Sequential substitutions in a 65-residue minibinder against elongation factor P

The target is elongation factor P from Gammaproteobacteria, and the sequence used may be one domain of it.

Target sequence: MKYSTNQFKQGLKILIDGEPCSIISYEFHKPGKGQAVMRTKLYNLRTQKVWDRTFKSGENVEEADILEKDFQFLYSESKYYVFMDQSSFEQIEVPFDKLTNVKDWLDGEEECKILFWNGEVLNIELPNFVNKEIIKTEPGLKGDTVSNTLKPALISSGKEIQVPIFINEGDMIKIDTRDGSYASRAKNDE

Starting binder sequence: MSREEIEAELAAAKKHRHQKVYLKARALHKYKKSGDIDDKREVIRIGDEVAEAKQRVRELEAMLQ

The predicted pose of the binder on its target:
């Protein structure tokens, strides 16, 4: 399947020079003279690098046939992660070097999407937010809920993050996996 | 316990972990369809068994350090 530049949208999966890419952003530009173009930022799903590409308006690109499947993290082995397909319950092994920036978030039963291309694991999409328990931090200041002061705290995965001073050991918190920042307290049963 | 014996027990422990994880997933699937509290309790019970199986593997791996 092919797309023209007028079909570009954020998140579209396209094949550029044999590489599977996702469109991050796009901007149509018509100069006073010369050909109209589509300026894009692309995320290379294999190399995990962002780069700029300008296409001629009306240029065709092939679809990247990306298969997304729902998985659950199970545990780590010495050289790979083990995930389970949520539909088939088949377990797969994914080498550590196939995935970057995931070890700090994978310590429980996290649900994720695994991207496949040409029958092989390409990448993983973590949820934007995860709930983690605070296992170590200095005691919080009771009654000081308006402070913007942050302090270090250790979460269940072993990662250190910055949290508001009112956060205590044993608190469940919501964390943004994209930048490692504290988002909010996590509610009971949610 | 010899290194060979620890490695054999580790292989068995990994097989046991694999089976328990599979059984938990089957139990969770059943609970999601039924909404029955007895099925939820079964998910929790097998969850404890999964945790024990994971811990046993970690213990054996530590013995091979």
């Amino acid at each position: 399947m092919k797309y023209s530049t007028n079909q570009f949208k954020q998140g579209l999966k396209i094949l550029i020079d044999g590489e599977p890419c996702s469109i991050i952003s796009y901007e149509f530009h018509k100069p006073g003279k010369g050909q109209a173009v589509m300026r894009t930022k692309l995320y290379n799903l294999r190399t995990q690098k962002v780069w700029d590409r300008t296409f001629k308006s009306g240029e065709n690109v092939e679809e990247a046939d990306i298969l997304e499947k729902d998985f659950q993290f199970l545990y780590s082995e010495s050289k790979y992660y083990v995930f389970m397909d949520q539909s088939s319950f088949e377990q797969i092994e994914v080498p550590f070097d196939k995935l970057t920036n995931v070890k700090d978030w994978l310590d429980g039963e996290e649900e994720c999407k695994i991207l496949f291309w040409n029958g092989e694991v390409l990448n993983i999409e973590l949820p934007n937010f995860v709930n983690k328990e605070i296992i170590k931090t200095e005691p919080g200041l009771k009654g000081d809920t308006v402070s913007n002061t942050l302090k270090p705290a250790l979460i269940s995965s072993g990662k250190e993050i910055q949290v508001p001073i009112f956060i205590n050991e044993g608190d469940m918190i919501k964390i943004d996996t994209r930048d490692g920042s504290y988002a909010s307290r996590a509610k009971n049963d949610e | 316990m010899s290194r060979e014996e620890i490695e054999a027990e580790l292989a068995a422990a990994k097989k046991h972990r694999h089976q328990k994880v599979y059984l938990k997933a089957r139990a969770l699937h059943k609970y999601k369809k039924s909404g029955d509290i007895d099925d939820k309790r079964e998910v929790i019970r097998i969850g404890d068994e999964v945790a024990e199986a994971k811990q046993r593997v970690r213990e054996l791996e530590a013995m091979l350090q």

The structures and the binding effects reported here were all computed, not measured, and experiments could give a different picture.

Step 1 tested K24L on the starting design, which served as the first template; "the template" below always means the best design so far. The substitution was predicted to bind worse, and the template was kept. Lys24 lies on the binder's first helix, where it formed a salt bridge with the target's Glu109, a loop residue. With leucine the model no longer settled on a reliable arrangement of the two proteins, so no new contacts could be read. Leucine has no charge to offer Glu109, and the loss of that ion pair probably accounts for at least part of the decline.

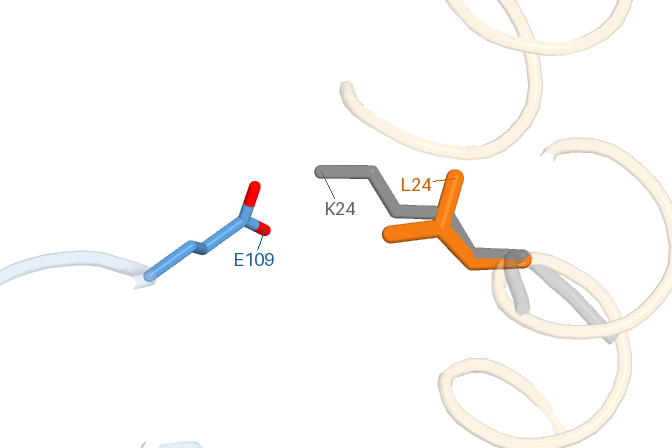
Close-up of K24L laid onto the earlier design's pose, with the old side chain in gray, the new one in orange and target residue Glu109 in blue. Only one of the repeated predictions is pictured each time, with dashes for its possible hydrogen bonds; the text goes by what most predictions agree on, which may be fewer bonds.

Step 2 combined H18R on the first helix with E52A on the second. The pair outperformed the template in silico and replaced it. His18 had packed against the target's Gln91 and hydrogen-bonded to it. Arg18 made only light contact with Tyr75 and Gln91, two strand residues of the target, so on paper the local contacts became weaker. Position 52 had no steady contact with the target before or after. The contacts therefore do not explain the gain, and the two substitutions were not tested apart.

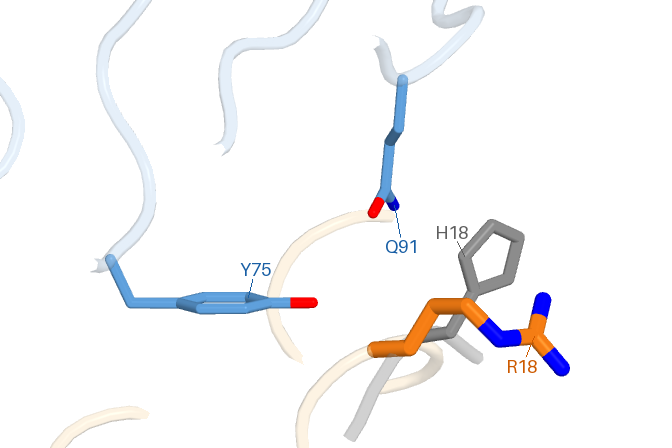
Close-up of H18R, with target residues Tyr75 and Gln91.

Step 3 introduced L23A on the first helix. The modelled interface improved, and the variant became the template. Neither Leu23 nor Ala23 had a steady contact with the target, so nothing at the interface accounts for the result. An indirect effect, through the binder's own packing or solubility, is possible but was not shown.

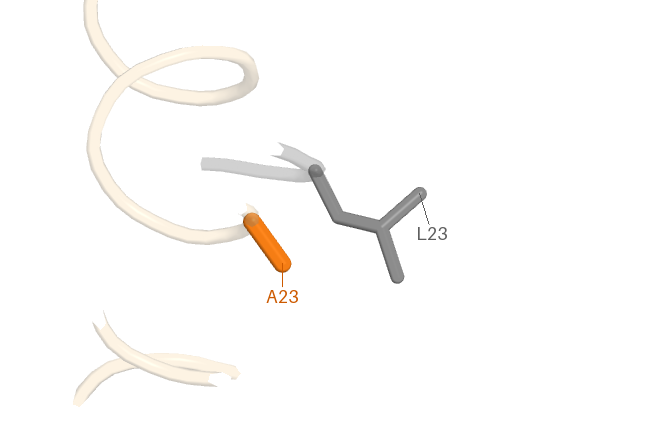
Close-up of L23A, where no target residue is close enough to be drawn.

Step 4 paired R18Q with L28V, both on the first helix. The double variant was far less likely to bind, by the model, and was dropped. In the template Arg18 now lay against Tyr75 and formed a salt bridge with Glu77, a loop residue of the target, while Leu28 made only marginal contact with Gln72 and Glu109. No dependable pose was obtained for the variant. Glutamine is polar but uncharged and cannot replace the salt bridge to Glu77, which may have contributed; the share due to L28V is unknown.

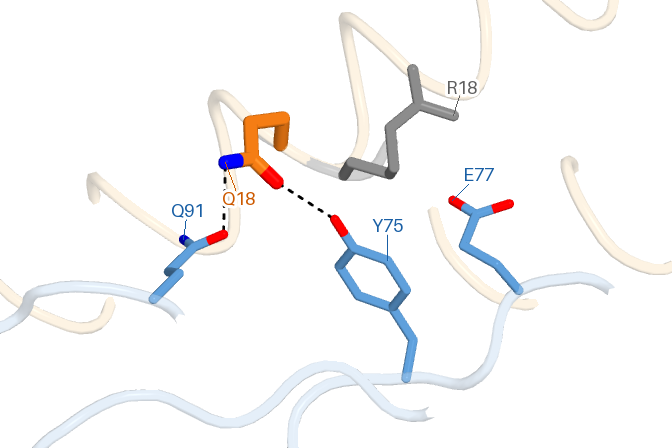
Close-up of R18Q, with target residues Tyr75, Glu77 and Gln91.

Step 5 changed two first-helix positions together, R26L/L28H. It was predicted to diminish binding severely, and the template stood. Arg26 had packed against the target's Phe89, a strand residue, and Leu28 again had only slight contact with Gln72 and Glu109. The model could not place the variant with confidence. Leucine keeps some bulk at position 26 but loses the positive charge, a plausible handicap beside a target surface that includes Glu109 and Glu111. The test cannot separate this from the effect of histidine at position 28.

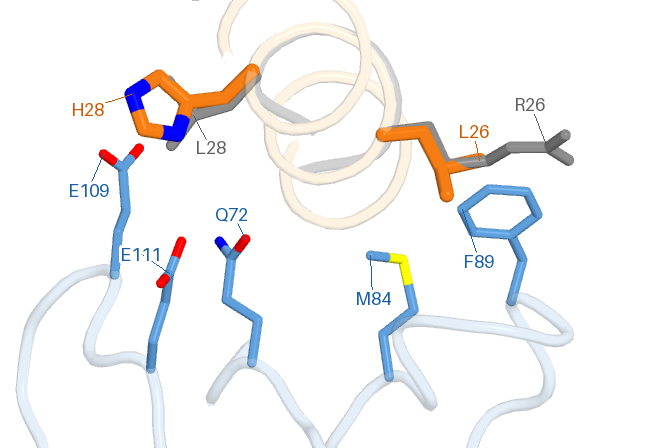
Close-up of R26L/L28H laid onto the earlier design's pose, with target residues Gln72, Met84, Phe89, Glu109 and Glu111.

Step 6 joined E9A on the first helix to K54E on the second. The variant was predicted to bind better and was carried forward. Lys54 had touched Tyr75 and the backbone of Leu74 in the starting design, but in the current template neither it nor Glu9 held a steady contact with the target, and their replacements did not either. Elsewhere, His29 lost a hydrogen bond to the backbone of the target's Gln86. The listed contacts thus give no reason for the improvement, and credit cannot be divided between the two substitutions.

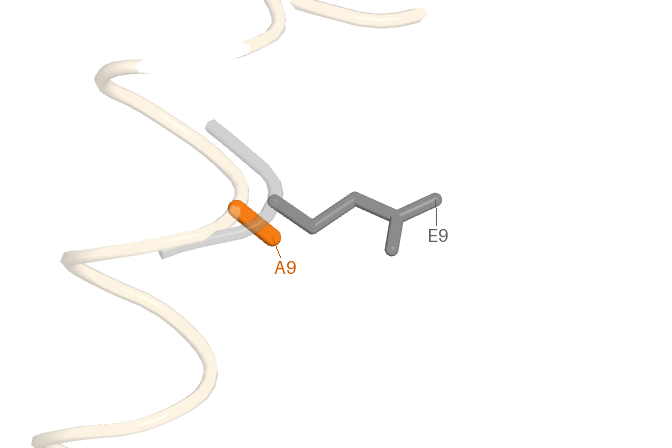
Close-up of E9A, where no target residue is close enough to be drawn.

Step 7 altered two neighbours on the first helix, V21F/Y22V. The modelled interface deteriorated sharply, and the template was retained. Val21 had packed against Leu74 and Tyr75 of the target; Tyr22 had packed against Met84 and Gln91 and hydrogen-bonded to the backbone of Phe89. All of these contacts became unreadable, because the variant gave no trustworthy pose. The pair enlarged one side chain and shrank the other, and valine has no hydroxyl to keep the hydrogen bond, so a poorer fit at both positions is a reasonable inference.

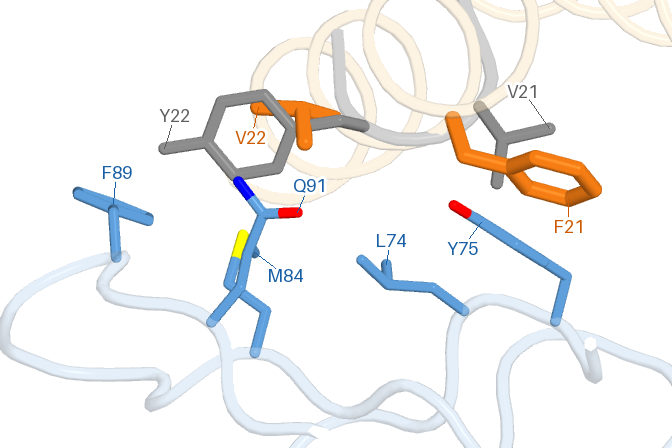
Close-up of V21F/Y22V, with target residues Leu74, Tyr75, Met84, Phe89 and Gln91.

Step 8 returned to position 21 with V21L, accompanied by L28M. By the model this variant was much less likely to bind, and it was not kept. Leu21 no longer held the contacts that Val21 had made with Leu74 and Tyr75, and Met28 lost even the light touch of Leu28 on Gln72 and Glu109. Leucine is as greasy as valine but larger, which suggests that size matters at position 21, although the companion substitution leaves this open.

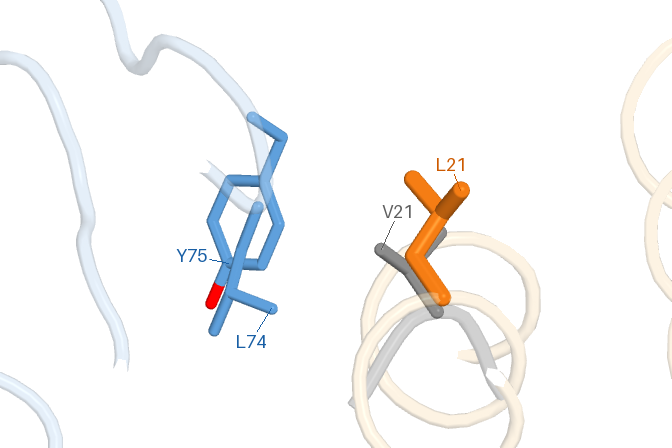
Close-up of V21L, with target residues Leu74 and Tyr75.

Step 9 made a single substitution, Y22F. It underperformed the template in silico, and the template was unchanged. Phe22 still packed against Met84 and Gln91, but the hydrogen bond from Tyr22 to the backbone of Phe89 was gone. The two side chains differ only in the hydroxyl, so losing that polar group is the likeliest cause.

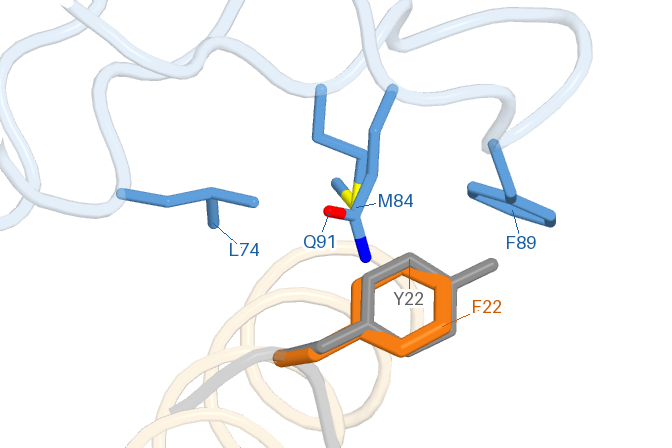
Close-up of Y22F, with target residues Leu74, Met84, Phe89 and Gln91.

Step 10 combined K24N with R26F on the first helix. Predicted binding fell by a wide margin, and the substitutions were discarded. Lys24 had its salt bridge with Glu109, and Arg26 packed against Phe89; the variant produced no pose firm enough to show what replaced them. Together the substitutions removed two positive charges facing an acidic part of the target, which fits the decline, though neither position can be blamed alone.

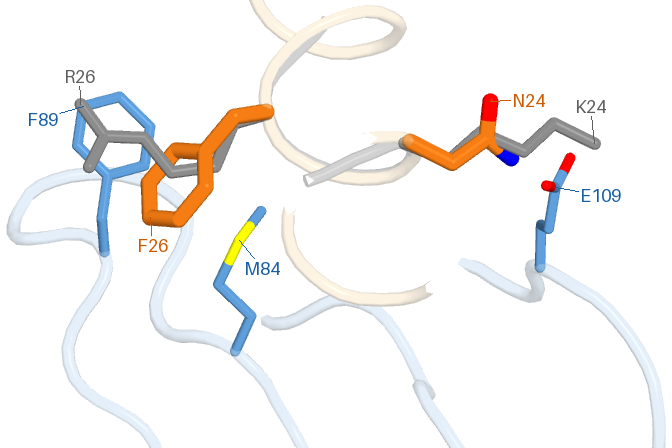
Close-up of K24N/R26F laid onto the earlier design's pose, with target residues Met84, Phe89 and Glu109.

Step 11 tried Y22F again, this time with A51V on the second helix. The double variant was predicted to bind worse than the template, which remained in place. Phe22 once more kept its packing on Met84 and Gln91 and lacked the hydrogen bond to the backbone of Phe89. Position 51 had no steady target contact with either residue, so the missing hydroxyl again offers the simplest explanation.

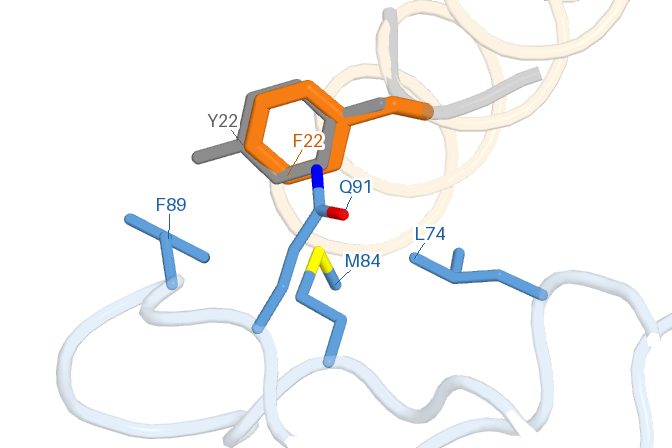
Close-up of Y22F, with target residues Leu74, Met84, Phe89 and Gln91.

Step 12 placed a charged residue at the same position, Y22K. It was predicted to diminish binding drastically, and the template was kept. The packing on Met84 and Gln91 and the hydrogen bond to Phe89 could not be traced in the variant, whose placement was uncertain. Lysine is flexible, charged and not aromatic, so it is probably a poor substitute for tyrosine against Met84.

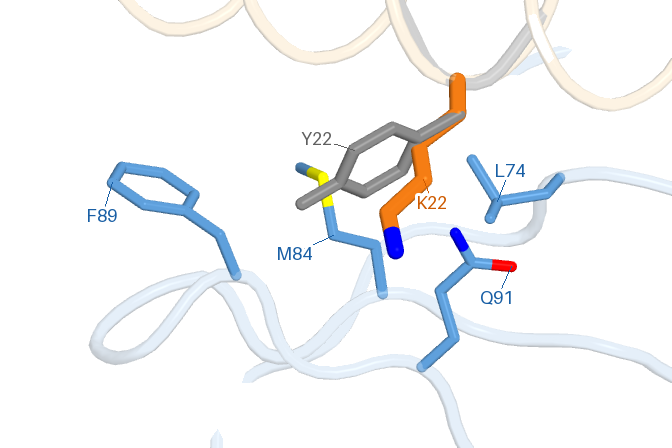
Close-up of Y22K laid onto the earlier design's pose, with target residues Leu74, Met84, Phe89 and Gln91.

Step 13 tested A25S on the first helix. Small as the substitution is, the variant was far less likely to bind, by the model, and was rejected. Ala25 had packed against the target's Met84, while Ser25 came with no reliable pose. Serine is nearly as small as alanine but polar, so the added hydroxyl may be unwelcome beside a hydrophobic side chain.

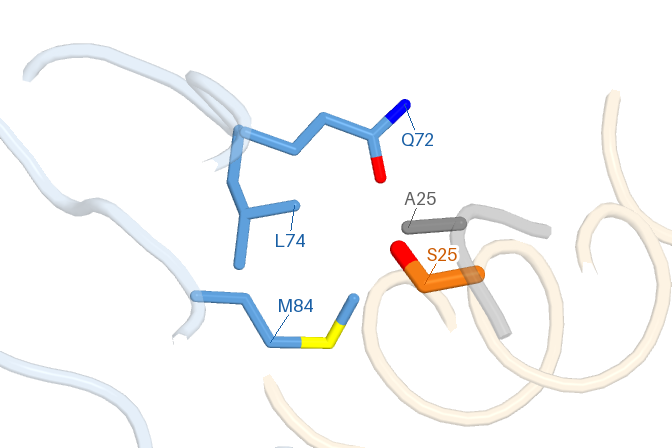
Close-up of A25S, with target residues Gln72, Leu74 and Met84.

Step 14 introduced R17W on the first helix. It was predicted to boost binding, and the variant became the template. Arg17 had reached Tyr75 and Glu77 in the starting design but no longer held a steady contact in the current one. Trp17 packed against Tyr75, and Arg26 gained packing on Met84. A large aromatic side chain meeting the target's tyrosine is a likely source of the gain.

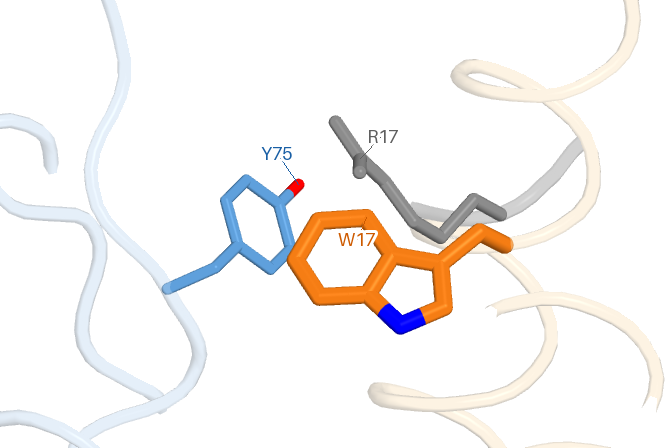
Close-up of R17W, with target residue Tyr75.

Step 15 combined R18K with Y22H. The modelled binding was essentially unchanged, so the template was not replaced. Lys18 kept both the packing on Tyr75 and the salt bridge with Glu77. His22 kept the packing on Met84 and Gln91 and the hydrogen bond to the backbone of Phe89, and added one to Gln91. His29 gained packing on Gln86, while Arg26 lost its packing on Met84. The retained charge at position 18 and the polar aromatic ring at position 22 probably explain why so little changed.

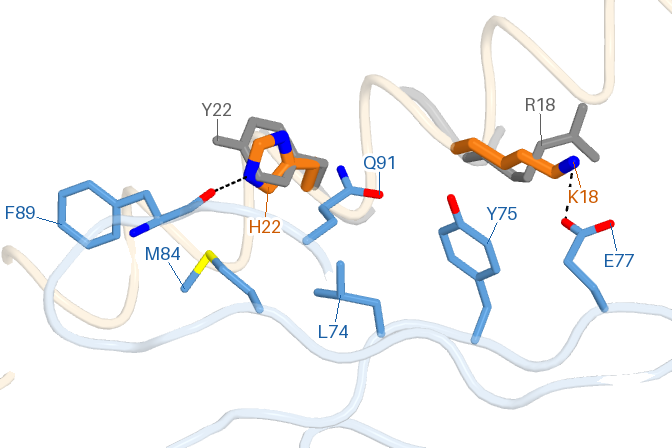
Close-up of R18K/Y22H, with target residues Leu74, Tyr75, Glu77, Met84, Phe89 and Gln91.

The best design overall was therefore the one from step 14, which carries E9A, R17W, H18R, L23A, E52A and K54E. It was predicted to bind far better than the starting design, with a confidently modelled interface.

Final binder sequence: MSREEIEAALAAAKKHWRQKVYAKARALHKYKKSGDIDDKREVIRIGDEVAAAEQRVRELEAMLQ

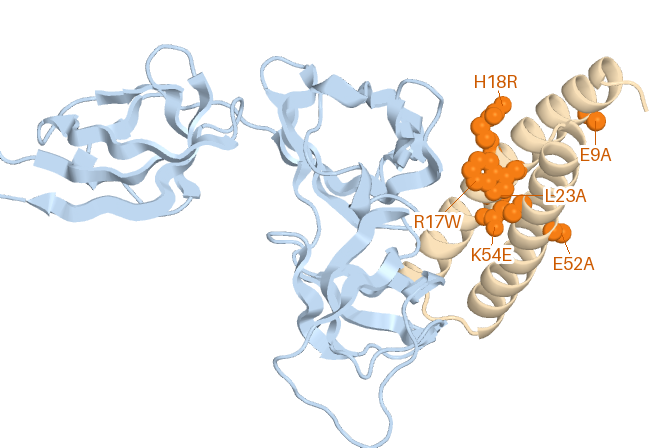
The whole final complex, with the target in pale blue, the binder in pale orange and the side chains that differ from the start as orange spheres.

For this target, the predictions favor a binder whose first helix carries the interface. Position 22 wants an aromatic side chain that can also hydrogen-bond to the backbone of Phe89: tyrosine served, histidine was tolerated alongside R18K, and phenylalanine and lysine fell short. Position 25 favors alanine against Met84, and even serine was costly. Position 17 gained from tryptophan on Tyr75. Positive charge suits position 24, facing Glu109, and position 18, facing Glu77, where arginine and lysine seemed interchangeable; the evidence against glutamine at 18 comes from a paired test. Valine at 21 and arginine at 26 also look worth keeping, but every alternative there was tried with a second substitution. The same caution applies to Leu28, whose replacements appeared only in failing pairs. What to avoid, then, is removing positive charge opposite the target's glutamates, losing the polar group at position 22, or adding polarity at position 25. Finally, some predicted gains came from positions without steady target contact, including L23A on its own, and the contacts do not reveal why.